Q: What is the target, and where does the binder sit?

A: The target is a LysR-family helix-turn-helix regulatory protein from Paracidovorax cattleyae, possibly just one domain of it. The binder, a nanobody, is modelled against a site made mostly of helices, with some strand alongside. Every structure and effect on binding described here comes from computation, not measurement.

Q: The target sequence is: MASMYLPHLAYLRAVIEHGSFAAAARVCGVSQPAVSHGMRMLQARFDAPLLVREGRRRVPTELALRVAAESRPLAEGIEALVPGGQGRHPAAPGCCAPA

The starting nanobody is: QVQLQESGGGLVQAGGSLRLSCAVSGIPVSTNMMYWYRQAPGKQRELVAIINRVGQPYYADSAKGRFTISRDNTKNTVYLQMDNLKPEDTAVYYCNAVTEIGEYWGQGTQVTVSS

The predicted pose of the binder on its target:
Amino acid sequence: MASMYLPHLAYLRAVIEHGSFAAAARVCGVSQPAVSHGMRMLQARFDAPLLVREGRRRVPTELALRVAAESRPLAEGIEALVPGGQGRHPAAPGCCAPA
Amino acid sequence: QVQLQESGGGLVQAGGSLRLSCAVSGIPVSTNMMYWYRQAPGKQRELVAIINRVGQPYYADSAKGRFTISRDNTKNTVYLQMDNLKPEDTAVYYCNAVTEIGEYWGQGTQVTVSS
């Protein structure tokens, strides 16, 4: 099976953090279709919805909230191994998380 | 420099209410991700509620309909209103902030719900 792609996890974190696909796309420096595609791929991997409609809004499911929270220390741990990354943080700008 | 201080925990009978406060210094609550977590003895820490950078609240299933996260930007404080408390809500509750430069935790406040 294909591996889960780390940028898709970052897109999910950005959607939750900034409240929309458009805002997440801007923060991550990608197109809105790329964010949407990433959400579809994650939902397929988890075999469960990550976003559901509540009225006019798309709202994260509890699974999505847990995935976003759990993925952040993993992403930060990986980024800490990148040469030159230690002094920049885990919280460098861009897609809310490095990479 | 960033500090989070929880308060408002205590002992309450089942069906009762508590309001937890998280006083924050060093960062504004108005523009940062703020979380409540809880941890019961012998259990993993679990997410309870989030208020995101734009003020939208999200809840774990166990909290929906009973708990409300909010913030007061003037006091730089995040709240968790807990209604209809049950013994399974007994835990240490932690405030957590995630910012561009780091992740910060409070020391926790004990909530005990007796039957």

With each chain numbered sequentially, not by an antibody scheme, what touches what?

A: In the nanobody's CDR2, N52 and R53 meet target I16 and E17, while Y58 lies against a hydrophobic patch that includes target L65. Binder L47 and I50 also touch L65. M33 in CDR1 rests on target E17, framework A60 and D61 meet target E62, and V98 in CDR3 touches target R72.

Q: What does N52K do in CDR2?

A: It is predicted to be damaging. N52 hydrogen-bonds to the backbone of target I16 and rests against E17, whereas the lysine candidate has no reliable pose. Lysine may be too long to make that close-range bond.

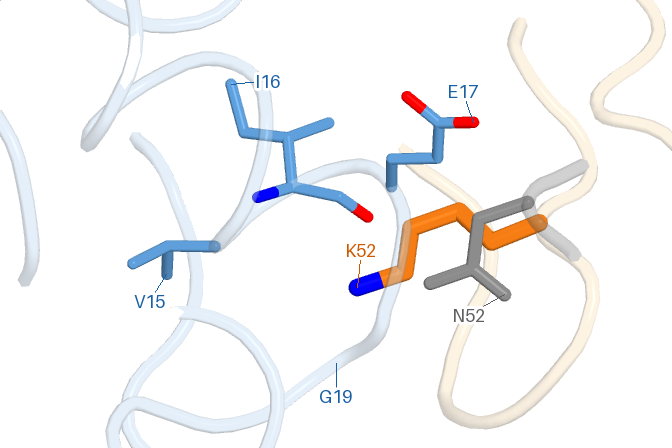
N52K is overlaid on the reference pose near target I16 and E17, with the old side chain gray, the new one orange and target residues blue. These views use one predicted model apiece and draw its polar contacts as dashes; the description keeps to bonds found in a majority of the models.

Q: And Q56N, in the same loop?

A: This candidate is predicted to bind worse than the start. Q56 only grazes target G19, yet with the shorter amide the binder's placement becomes uncertain. So light a contact does not explain the loss.

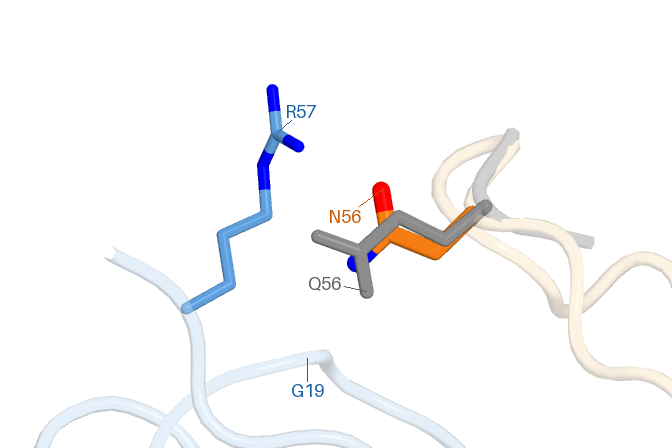
Q56N is shown with target G19 and R57.

Q: What about reversing a charge with R53E?

A: Worse binding is predicted. R53 lies against target E17, forming both a salt bridge and a backbone-to-backbone hydrogen bond. With glutamate no dependable pose emerges, plausibly because two negative charges would face each other.

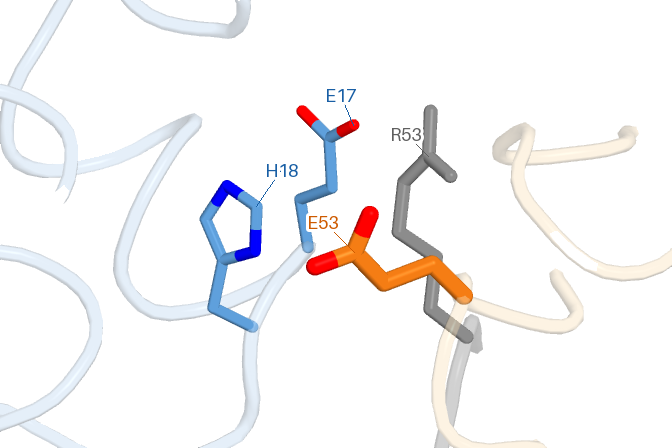
R53E is shown beside target E17 and H18.

Q: How does N52F fare?

A: The mutation is predicted to be damaging, and the complex cannot be modelled with confidence. Phenylalanine has no side-chain donor for the backbone of target I16, and its ring may crowd E17.

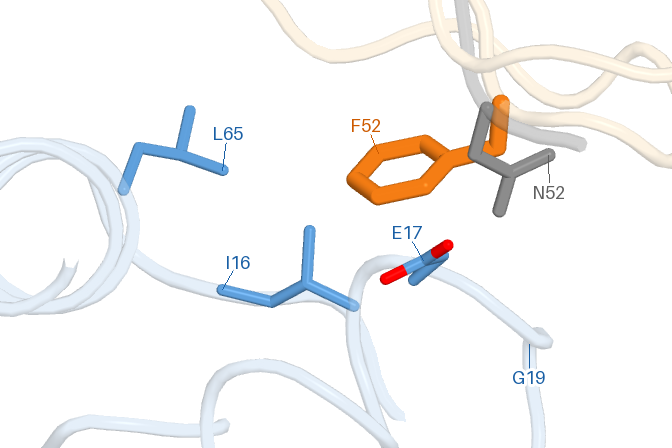
N52F is laid onto the reference pose among target I16, E17, G19 and L65.

Q: And V54Y, also in CDR2?

A: It is predicted to bind worse, so the start remains the reference. V54 just brushes target E17, H18 and G19, and the tyrosine candidate has no trustworthy placement. There may be too little room for a ring.

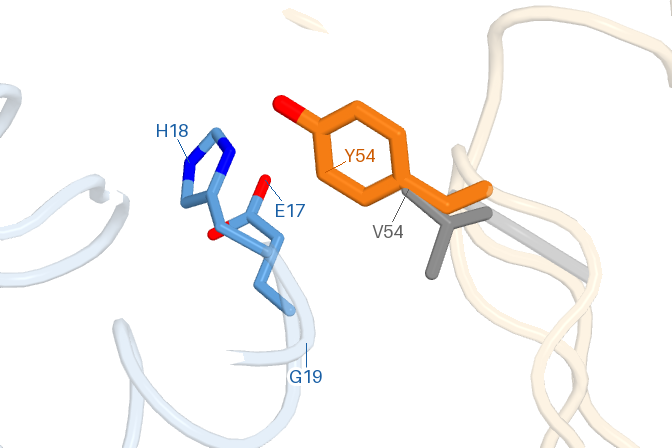
V54Y appears with target E17, H18 and G19.

Q: What happens with T99V in CDR3?

A: It is predicted to be advantageous, and this candidate becomes the reference. Neither residue keeps a steady contact with the target, so the interface offers no explanation. Exchanging a hydroxyl for a methyl might influence the loop's shape.

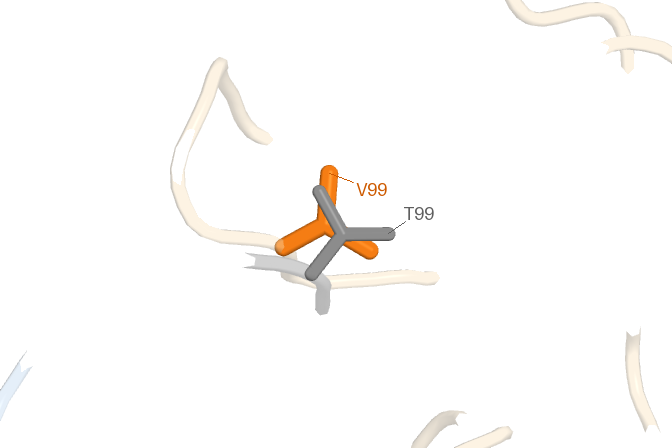
T99V is shown with no target residue near enough to draw.

Q: What about E100R+I101R, further along CDR3?

A: The pair is predicted to bind better, and both mutations are carried forward. E100 only skims target A97 and P98, while R100 settles against P98, perhaps using its long aliphatic stem. Position 101 has no lasting contact before or after. Since they change together, neither can take the credit alone.

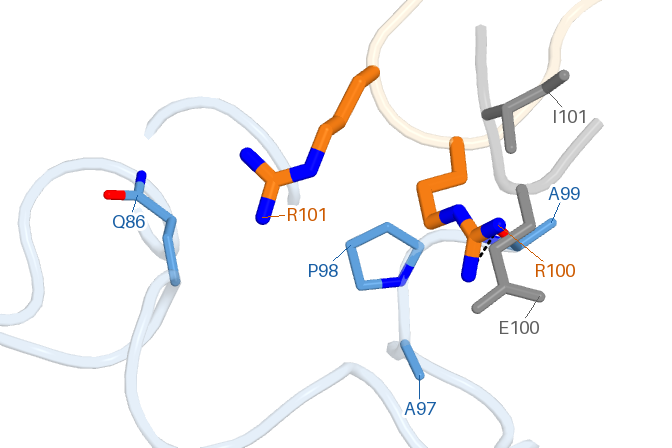
E100R+I101R is shown with target Q86, A97, P98 and A99.

Q: And R53K+R100L?

A: These are predicted to be tolerated, with about the same result as the reference, which stays. K53 keeps the salt bridge, packing and backbone bond with target E17, and L100 lies on target P98 as arginine does. That suggests the proline contact needs no positive charge.

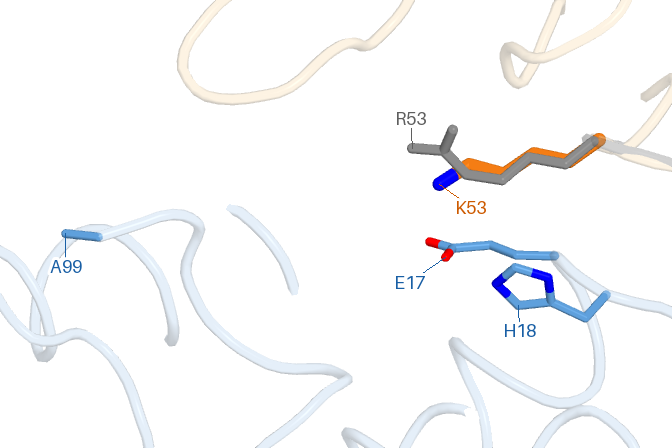
R53K is shown with target E17, H18 and A99.

Q: How does V98L+R101Q compare?

A: It is predicted to bind worse. Leucine touches target R72 just as valine does, and neither residue at 101 holds a steady contact. The contacts leave the loss unexplained, and this candidate cannot separate the two mutations.

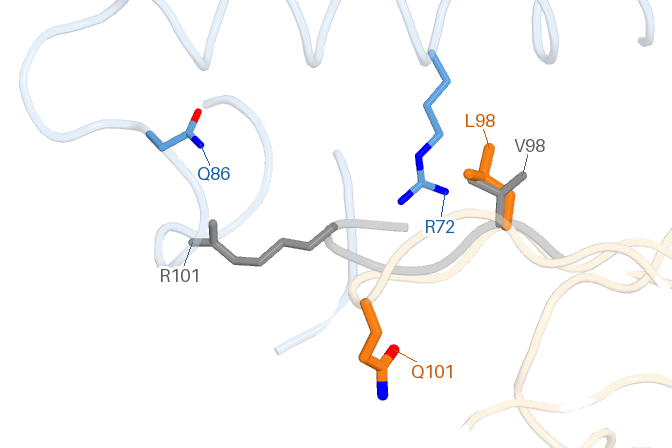
V98L+R101Q appears with target R72 and Q86.

Q: What does N52V+Y58L do in CDR2?

A: It is predicted to be severely damaging. In the reference, N52 bonds to the backbone of target I16 and Y58 covers target I16, P60 and L65; the candidate has no reliable pose. Valine cannot make that side-chain bond, and leucine offers less surface than a ring, so either or both could be responsible.

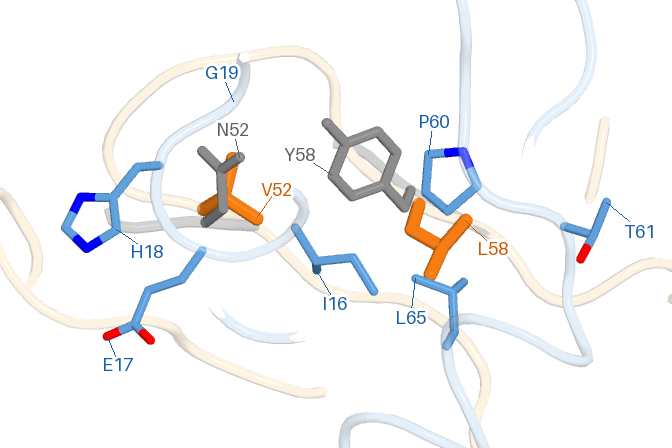
N52V+Y58L is overlaid on the reference pose near target I16, E17, P60 and L65.

Q: And I50V+Q56E?

A: Better binding is predicted, making this the new reference. The smaller V50 still touches target L65, and E56, like the glutamine, only grazes target G19 and R57. A negative charge near R57 may help, but the contacts hardly change and neither mutation is examined alone.

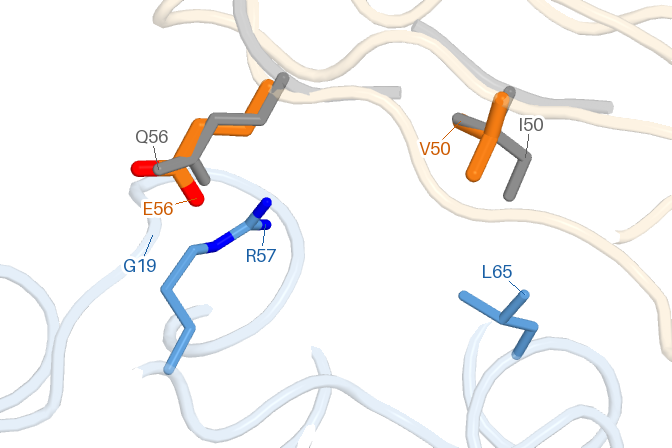
I50V+Q56E is shown with target G19, R57 and L65.

Q: What about Y58F+R101I?

A: The pair is predicted to be tolerated, without a gain, and is not adopted. F58 keeps the tyrosine's contacts with target I16, V59, P60 and L65, suggesting that the ring matters more than the hydroxyl. I101 gives up only a faint touch of R101 on target A80.

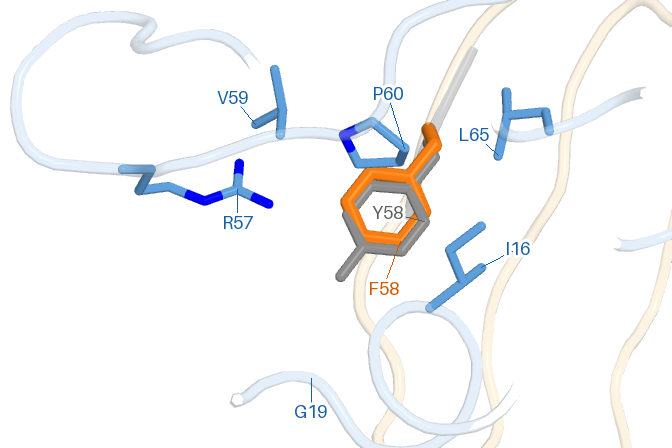
Y58F is shown among target I16, V59, P60 and L65.

Q: What does V98L do by itself?

A: It is predicted to bind far worse. V98 rests on target R72, and with leucine the binder can no longer be placed with confidence. Both candidates carrying L98 lose ground, which suggests that compact valine fits better, though it is unclear why the loss is larger here.

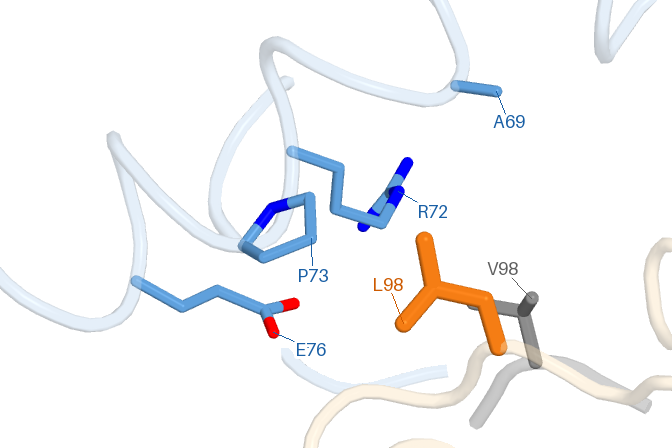
V98L appears with target A69, R72, P73 and E76.

Q: And V50W+Y58F?

A: This combination is predicted to be highly damaging. V50 and Y58 both lean on target L65 in the reference, but the candidate yields no dependable pose. Because F58 is tolerated in another pairing, crowding by tryptophan is the likelier cause, although it is not isolated.

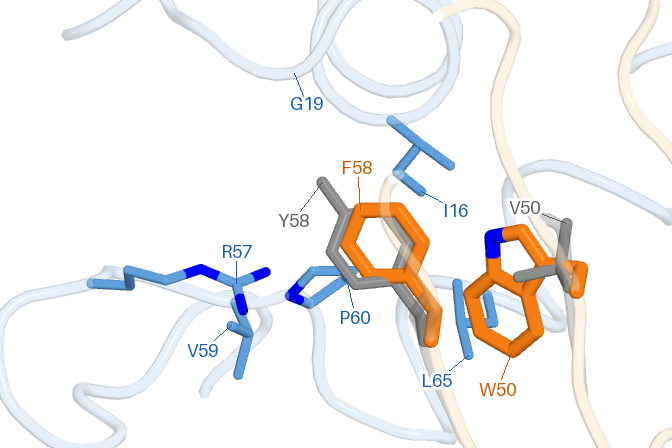
V50W+Y58F is laid onto the reference pose near target I16, V59, P60 and L65.

Q: How does R53L fare?

A: It is predicted to be advantageous and joins the reference. Leucine loses the salt bridge to target E17 but keeps the packing and the backbone hydrogen bond. With arginine, lysine and leucine all accommodated and glutamate disfavored, this position seems to need packing without a negative charge.

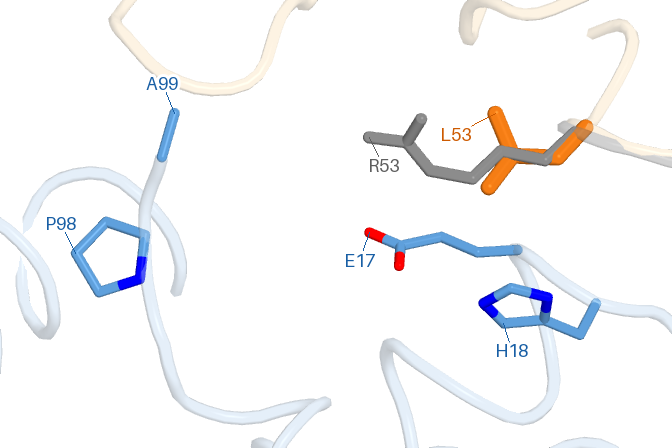
R53L is shown with target E17, H18, P98 and A99.

Q: And Y58K?

A: Much worse binding is predicted. Lysine still reaches target P60 and L65, but loses I16 and V59 and brings a positive charge close to target R57. Binder V50 also loses its contact with L65. Poorer hydrophobic coverage and repulsion probably both contribute.

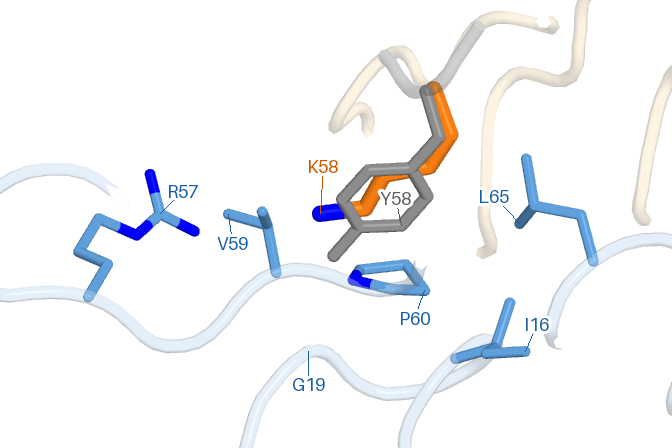
Y58K is shown with target I16, R57, V59, P60 and L65.

Q: Which design comes out best overall?

A: The one carrying I50V+R53L+Q56E+T99V+E100R+I101R, which is predicted to bind far better than the start. In its confidently modelled interface, E56 forms a salt bridge with target R57, and R100 both rests on target P98 and makes a backbone-to-backbone hydrogen bond with A99.

Its sequence is: QVQLQESGGGLVQAGGSLRLSCAVSGIPVSTNMMYWYRQAPGKQRELVAVINLVGEPYYADSAKGRFTISRDNTKNTVYLQMDNLKPEDTAVYYCNAVVRRGEYWGQGTQVTVSS

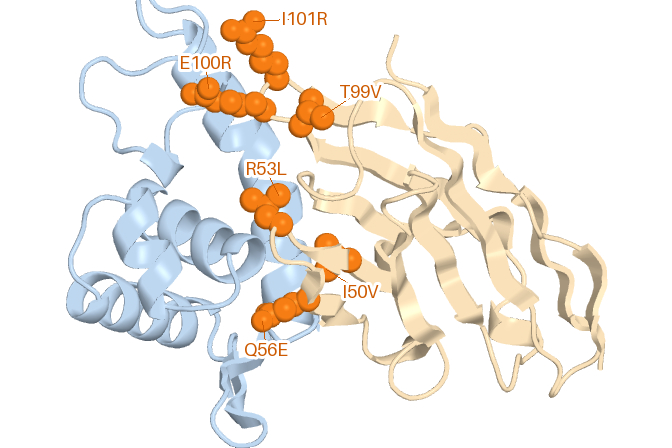
The whole final complex shows the target in pale blue and the binder in pale orange, with side chains that differ from the start as orange spheres.

Q: What does this target want from a binder?

A: The predictions favor an interface built around CDR2. They prefer asparagine at binder 52, bonded to the backbone of target I16, and an aromatic ring at 58 across target I16, V59, P60 and L65, with a modest aliphatic residue at 50 beside it. At 53 they favor leucine against target E17, even without a salt bridge. Glutamate at 56 appears to suit target R57, though that evidence comes from a paired mutation.

In CDR3 they favor valine at 98 and 99, and accept arginine or leucine at 100 against target P98, while 101 seems permissive. They argue against replacing N52, putting a negative charge at 53 or lysine at 58, shortening 56 to asparagine, and adding bulk at 54, 98 or probably 50.